The target is a co-chaperone DjlA N-terminal domain-containing protein from Oleiphilus sp. HI0043, possibly just one domain of it, with this sequence: MIQRLIAKITQSNQDQALSETDISTVATALLIEVINADHKQTESEWLVLQEHCASAFQLSISDTDALIREARELSRSATSLWEHTDLINKKFDSDSKYRLILAMWKIAYADSDIDRYEEHLIRKVSDLIYIPHTLFIKAKHEASNI

The starting design was a 65-residue minibinder: SRRRRDERRAKIFARLQRIYAKQGNLKDIIIVYERAARVIKDPEVAARILQAYEEAKREYARRNQ

Structure prediction before any mutation:
């Protein structure tokens, strides 16, 4: 599904702009999946998401709000995690992938202890984007110290 | 606890302030403080957020001199 969506986008100058927005949107949609995995969605989780978007994508508040709106819609319509991870694998380098997994852990730690569903989701994404277990654990420890 | 929650949120708001100060966007610095003022209830934590806001404004002013 993600590949079909991206294939439709790759054809013009507007396709290039949409493709760059789509990678940010897809990464943000994965982070929203972590927020949604917790039955208690809290302000702190959304604030951590805002921080990540501002720093990782160098966005103002208004651009961050727009990105989150698009990503929430993408997250609602997605049928599986692997729809998003294929584009991440094509577009993100190792450091960007690590920062994404770190952001997932930061969201999970925002107001509460990690629950089983959040950890399972972060592990599935890590496997799909080829983050080794040592870095998965390193990111977890780094996030818990913030 | 509510106090620990307010302290965690205050740390996030302070980091956001520094990000937007580096971007040179005064509007976003103000919006972050307004959001923090609505959310943070503990008076000591609120004072720290006000201090972070004032520091971000001073950094913005220096960058635009």
């Amino acid at each position: 599904m993600i590949q079909r969506l991206i294939a439709k986008i790759t054809q013009s100058n507007q396709d290039q702009a949409l493709s760059e927005t789509d990678i940010s949107t897809v990464a943000t949609a994965l982070l929203i999946e972590v927020i949604n995995a917790d039955h208690k969605q809290t302000e702190s989780e959304w604030l951590v998401l805002q921080e990540h978007c501002a720093s990782a994508f160098q966005l103002s508040i208004s651009d961050t709000d727009a990105l989150i709106r698009e990503a929430r819609e993408l997250s609602r319509s997605a049928t599986s995690l692997w729809e998003h991870t294929d584009l991440i694998n094509k577009k993100f380098d190792s450091d960007s992938k690590y920062r994404l997994i770190l952001a997932m852990w930061k969201i999970a730690y925002a107001d509460s202890d990690i629950d089983r569903y959040e950890e399972h989701l972060i592990r599935k994404v890590s496997d799909l984007i080829y983050i080794p277990h040592t870095l998965f654990i390193k990111a977890k420890h780094e996030a818990s110290n913030i | 606890s509510r106090r620990r929650r307010d302290e965690r949120r205050a740390k996030i708001f302070a980091r956001l302030q520094r990000i937007y100060a580096k971007q040179g966007n005064l509007k976003d610095i103000i919006i972050v403080y307004e959001r923090a003022a609505r959310v943070i209830k503990d008076p000591e934590v609120a004072a720290r957020i006000l201090q972070a806001y004032e520091e971000a404004k001073r950094e913005y002013a220096r960058r635009n001199q």

The binder's first helix lay along a target helix bearing Glu43, Ser44, Leu47, Val48, Gln50, Glu51 and Ala54. The end of that binder helix and part of the second met the target's Leu59–Ser60 loop and the adjoining Ile61 and Asp65. The site thus mixed acidic side chains, hydrophobic patches and accessible backbone. All structures and outcomes here are model predictions, untested by experiment. Every substitution was in the binder, and each step was built on and compared with the running best.

The first step was Phe13→Ile/Arg15→Pro/Asp28→Leu. Phe13 had rested on target Leu47, Arg15 had formed a salt bridge with target Glu51, and Asp28 had touched target Ser60 and hydrogen-bonded to the Ile61 backbone. Predicted affinity fell sharply, and no reliable binding mode emerged. Proline disrupts helices and leucine's side chain cannot hydrogen-bond, so either could have contributed.

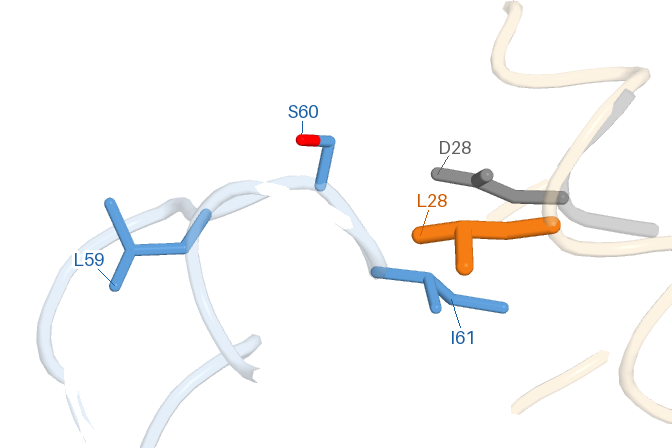
Asp28→Leu overlaid on the earlier pose near target Leu59, Ser60 and Ile61, with the old side chain gray, the new one orange and target residues blue. Throughout, dashed lines are the polar contacts of just the one model drawn; the text counts only contacts that most of the models share.

Next came Phe13→Tyr/Ile31→Val/Ala37→Leu. Phe13 had contacted target Leu47 and Ile31 target Ile61, while Ala37 had no lasting partner. This variant was predicted to bind more tightly and became the running best. Tyr13 and Val31 kept those partners, and Leu37 stayed out of the interface. Binder Ile19 gained contact with target Ser55 and binder Arg35 with target Ile61, although binder Tyr20 lost a hydrogen bond to target Gln50. The helices may have settled more snugly, but no single substitution can be credited.

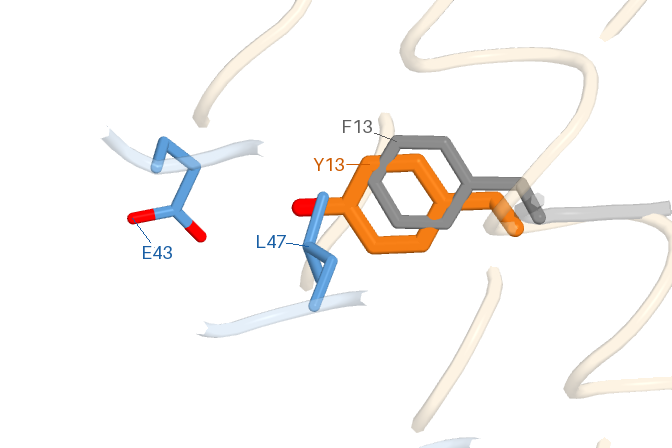
Phe13→Tyr beside target Glu43 and Leu47.

Step three, Tyr20→Glu/Asp28→Glu, changed a ring lying against target Ala54, Ser60 and Ile61 and the aspartate bonded to the Ile61 backbone. It was predicted to impair binding severely, leaving the binder's position uncertain. Glu20 offered charge in place of a broad packing surface, and Glu28 may have been too long for the backbone bond.

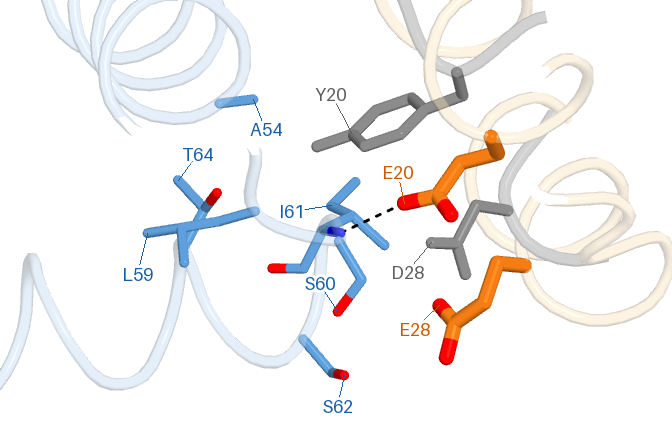
Tyr20→Glu/Asp28→Glu near target Ala54, Leu59, Ser60 and Ile61.

In Arg8→Asn/Arg15→His/Ile19→Thr, the arginines had met target Asp111 and Glu51, respectively, and Ile19 had covered target Glu51, Ala54 and Ser55. Predicted affinity dropped steeply. Asn8 and His15 only grazed the acids, the salt bridge disappeared, and binder Leu16 lost target Gln50. Thr19 hydrogen-bonded to target Glu51, but this apparently could not replace the reach and charge of the arginines.

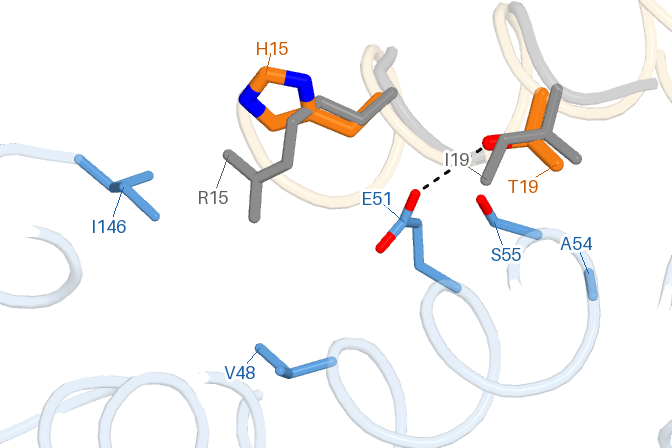
Ile19→Thr and Arg15→His near target Glu51, Ala54, Ser55 and Ile146.

Ile19→Val/Gln23→Ile altered the same packing residue and a glutamine hydrogen-bonded to the backbone of target Leu59. The variant was predicted to bind far more weakly, with no dependable placement. Valine covers less surface and isoleucine has no side-chain donor, so the grip near the target loop may have loosened.

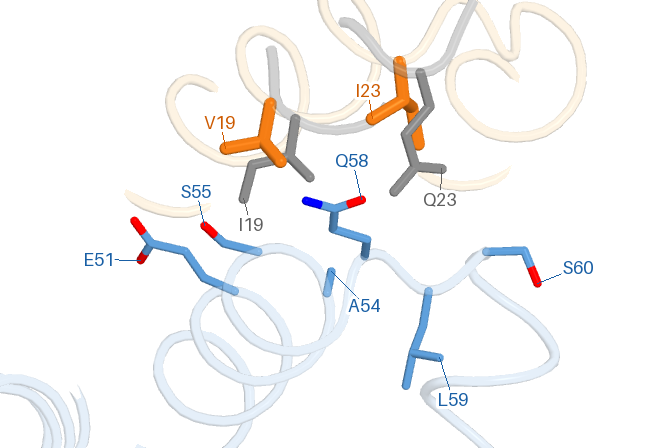
Ile19→Val/Gln23→Ile overlaid on the earlier pose near target Ala54, Ser55 and Leu59.

The sixth step was Tyr13→Gln/Arg35→Leu. Tyr13 had sat on target Leu47, while Arg35 had lain against target Ile61 and paired with Asp65. The change was predicted to impair binding greatly, and the complex could not be modelled with confidence. Arginine can pack with its stem and pair with its charged tip, whereas leucine can only pack; losing the ring at 13 may have added to the cost.

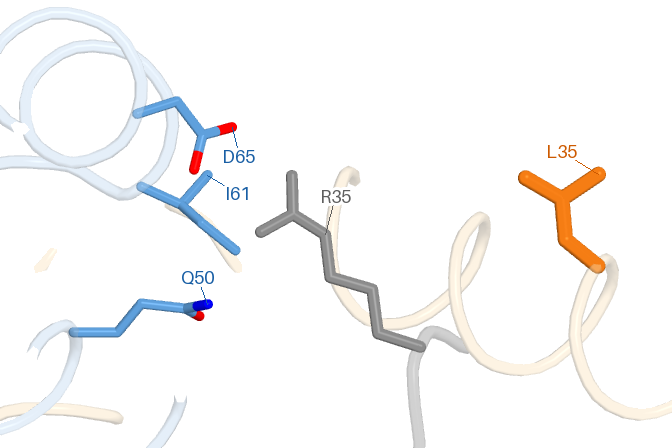
Arg35→Leu overlaid on the earlier pose near target Gln50, Ile61 and Asp65.

Tyr13→His/Arg15→Glu/Val32→Pro replaced the partners of target Leu47 and Glu51, plus a valine that brushed target Ile61. Predicted affinity fell a long way, and no convincing complex formed. Likely reasons include repulsion between binder Glu15 and target Glu51, and a proline distorting the binder's second helix.

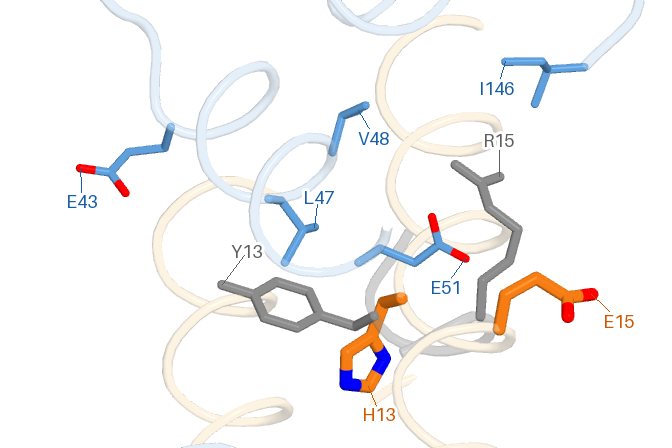
Arg15→Glu and Tyr13→His near target Leu47 and Glu51.

Step eight combined Arg9→Leu/Tyr13→Gln/Asn25→Glu. Arg9 had hydrogen-bonded to target Ser44 and shared target Leu47 with Tyr13, while Asn25 lightly touched target Ser60. The result was predicted to bind much more weakly. Leu9 lay against target Ser44, but Gln13 and Glu25 found no stable partners, and binder Ile12 lost target Ser44 and Leu47. Binder Arg5 gained a salt bridge to target Asp111, which seemingly did not compensate for uncovering Leu47.

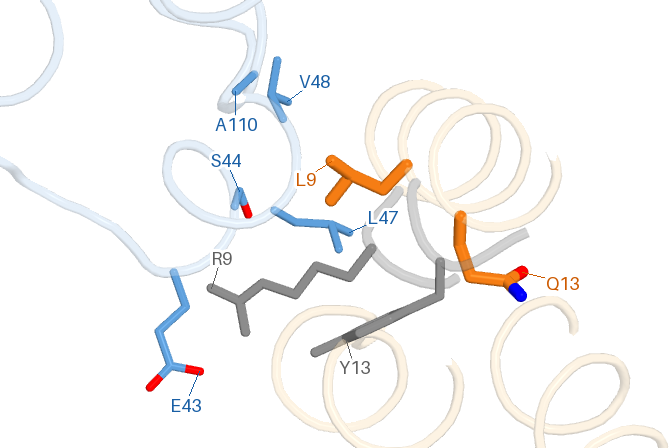
Arg9→Leu and Tyr13→Gln near target Glu43, Ser44 and Leu47.

Arg9→Leu/Lys22→Glu again replaced the arginine contacting target Ser44 and Leu47, now alongside a lysine with no persistent target contact. Predicted affinity rose, and both substitutions entered the running best. Leu9 packed against target Glu43 and Ser44, Glu22 stayed clear, and binder Val39 lost contact with target Glu43. Leu9 was evidently tolerable with Tyr13 present, pointing to Gln13 or Glu25 as the earlier problem. The gain could reflect leucine's packing or glutamate's effect on the binder helix.

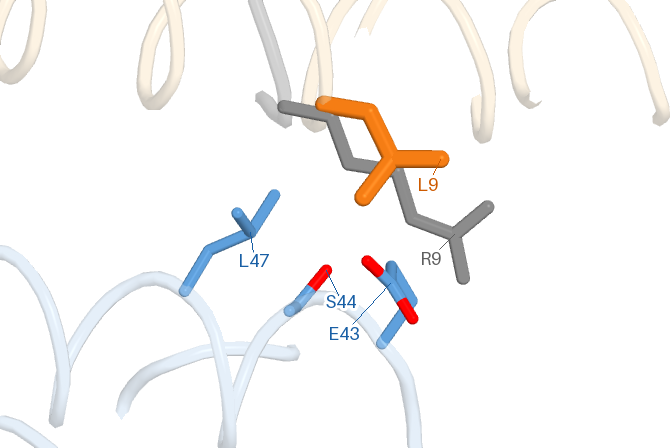
Arg9→Leu beside target Glu43, Ser44 and Leu47.

The tenth step, Ile19→Tyr/Val31→Ile, enlarged one residue touching target Glu51, Ala54 and Ser55 and another touching Ile61. It was predicted to impair binding. Ile31 kept its partner, and Tyr19 hydrogen-bonded to the target Ala54 backbone but no longer covered Glu51. Binder Tyr20 gained backbone bonds while losing target Ala54, and binder Gln23 lost its bond to target Leu59. The added bulk may have displaced useful neighbors.

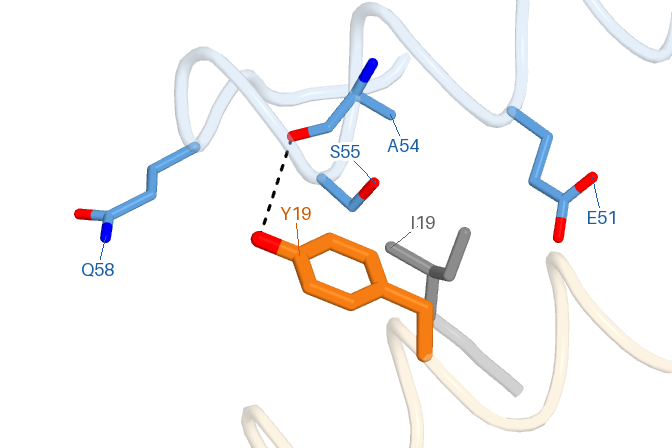
Ile19→Tyr near target Glu51, Ala54, Ser55 and Gln58.

Arg8→Met/Asp28→Leu put hydrophobic side chains where arginine had met target Asp111 and aspartate had bonded to the target Ile61 backbone. Predicted affinity fell drastically, with no trustworthy docked structure. Both ends of the interface lost polar groups, so their separate costs remained unknown.

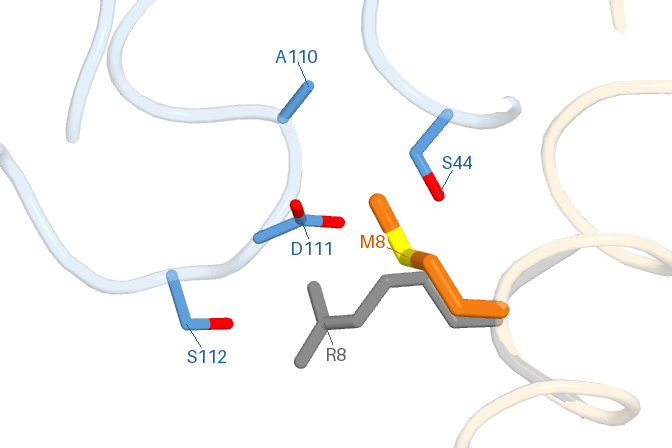
Arg8→Met overlaid on the earlier pose near target Ala110, Asp111 and Ser112.

Gln23→Leu/Asp28→Ala changed the residues hydrogen-bonded to the backbones of target Leu59 and Ile61. This design was predicted to bind far more weakly and had no well-defined orientation. Neither new side chain can hydrogen-bond, which probably left this stretch of target backbone poorly anchored.

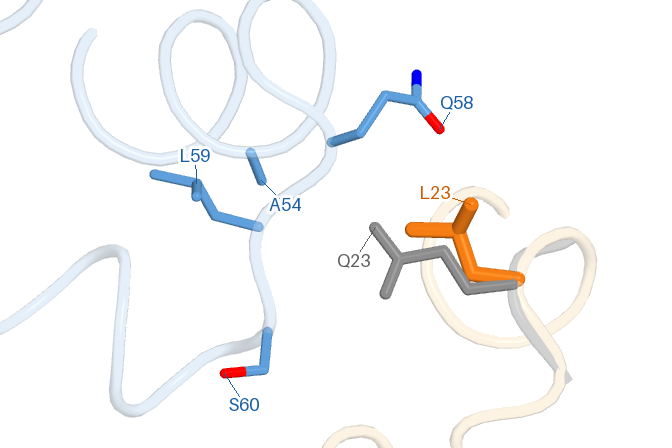
Gln23→Leu overlaid on the earlier pose near target Ala54, Gln58 and Leu59.

In step thirteen, Gln23→Arg/Ile29→Val, the glutamine had bonded to the target Leu59 backbone and the isoleucine had no regular target partner. The pair was predicted to improve binding and was carried forward as the running best. Arg23 hydrogen-bonded to the backbones of both target Ala54 and Leu59 and leaned on Gln58, while Val29 remained uninvolved. Binder Tyr20 gained backbone bonds to target Leu59 and Ile61, though binder Ile19 lost target Ala54. Arginine's reach and multiple donors plausibly suited the loop, but Val29 may also have contributed.

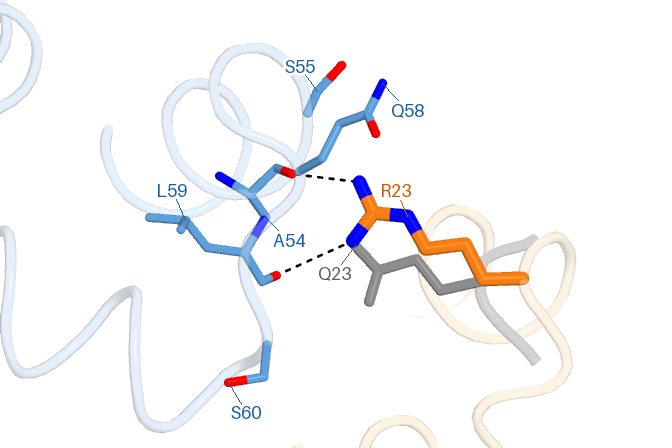
Gln23→Arg near target Ala54, Gln58 and Leu59.

Arg8→Leu/Arg15→Gln/Asp28→Leu replaced charged residues that had contacted target Asp111, Glu51 and Ile61, respectively. Predicted affinity plunged, and the binder could not be placed reliably. Losing both charges facing target acids, together with a backbone bond, probably removed too much polar support.

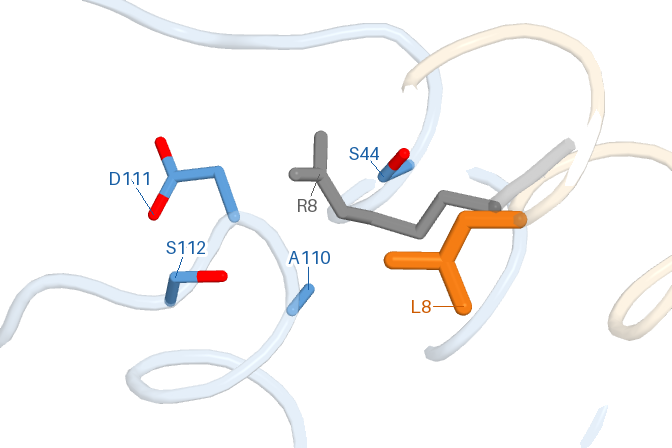
Arg8→Leu overlaid on the earlier pose near target Ser44, Ala110 and Asp111.

Then came Arg15→Lys/Arg23→Phe, at the salt bridge to target Glu51 and the backbone bonds to target Ala54 and Leu59. It was predicted to impair binding heavily, with no credible arrangement of the complex. Phenylalanine cannot supply those bonds. Lysine kept the charge at 15, but whether it could stand in for arginine was not tested alone.

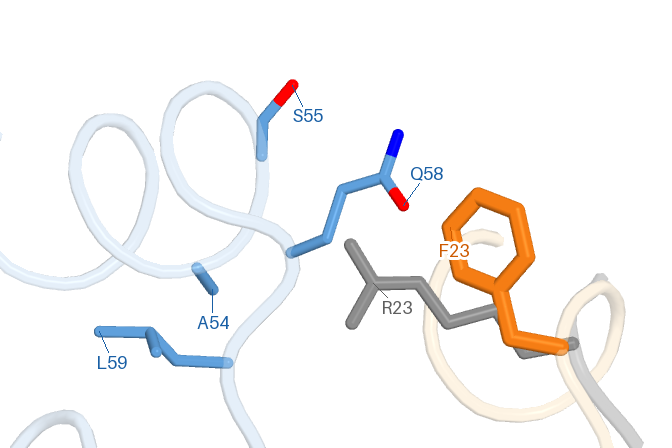
Arg23→Phe overlaid on the earlier pose near target Ala54, Gln58 and Leu59.

In Arg5→Tyr/Ile19→His/Val39→Lys, Arg5 and Val39 had only skimmed target Glu43, while Ile19 had rested on target Glu51. The variant was predicted to bind more weakly. Tyr5 remained peripheral, Lys39 packed against target Glu43, and His19 bonded to the target Ala54 backbone. Meanwhile binder Tyr20 and Arg23 lost their hold on target Ala54, and binder Leu16 lost target Glu51. As with tyrosine, a ring at 19 seemed to gain its bond at its neighbors' expense.

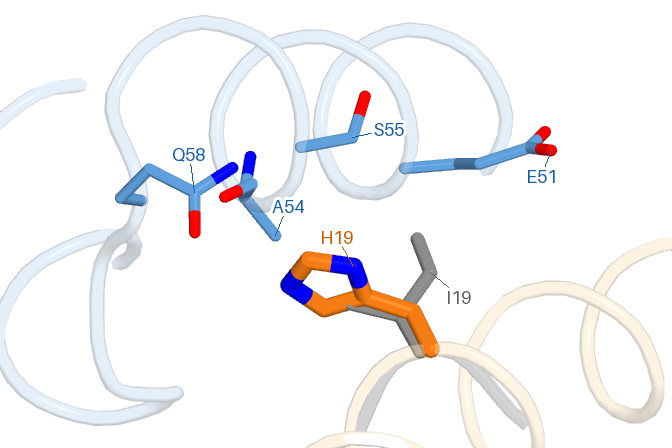
Ile19→His near target Glu51, Ala54, Ser55 and Gln58.

Arg5→Tyr/Val31→Trp changed the arginine at the fringe of target Glu43 and the valine against target Ile61. Predicted affinity fell markedly, and the binding mode became uncertain. Since Tyr5 had allowed a defined complex in the previous step, crowding by tryptophan was the likelier cause.

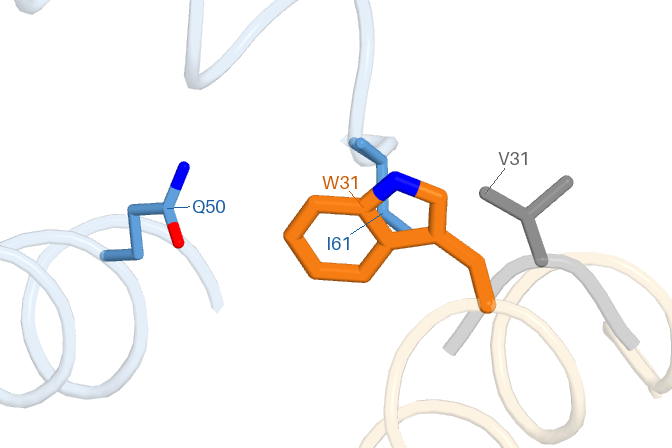
Val31→Trp near target Gln50 and Ile61.

The overall best came from step thirteen and carried Arg9→Leu/Phe13→Tyr/Lys22→Glu/Gln23→Arg/Ile29→Val/Ile31→Val/Ala37→Leu. It was predicted to bind far more tightly than the start, with a confidently modelled interface. Its sequence was: SRRRRDERLAKIYARLQRIYAERGNLKDVIVVYERALRVIKDPEVAARILQAYEEAKREYARRNQ

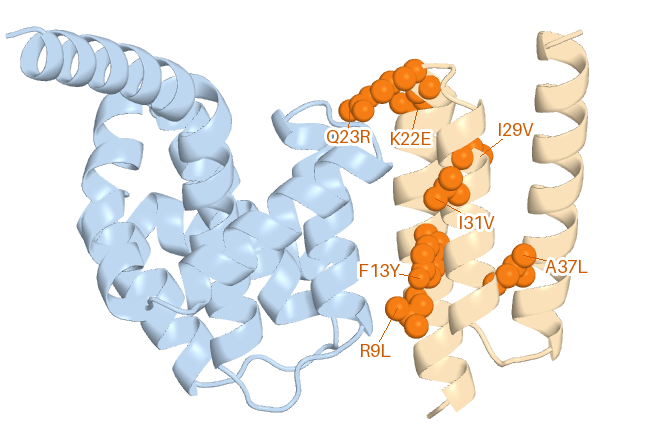
The final complex, with the target pale blue, the binder pale orange and side chains that differ from the start as orange spheres.

For this target, the predictions favor a hydrophobic strip along the binder's first helix: Leu9 against target Glu43 and Ser44, Ile12 and an aromatic residue at 13 over target Leu47, and Leu16 and Ile19 alongside target Glu51. They favor arginines at binder positions 8, 15 and 35, facing target Asp111, Glu51 and Asp65. Around the target loop, they favor backbone hydrogen bonds from binder Tyr20, Arg23 and Asp28, with a compact Val31 against target Ile61.

The predictions disfavor helix prolines, an acid at binder position 15, glutamine or histidine at 13, rings at 19 or 31, hydrophobic residues at 23, and replacing Asp28. Because substitutions always came in groups, these preferences are inferences, best supported at positions such as 15 and 28, where several different variants pointed the same way.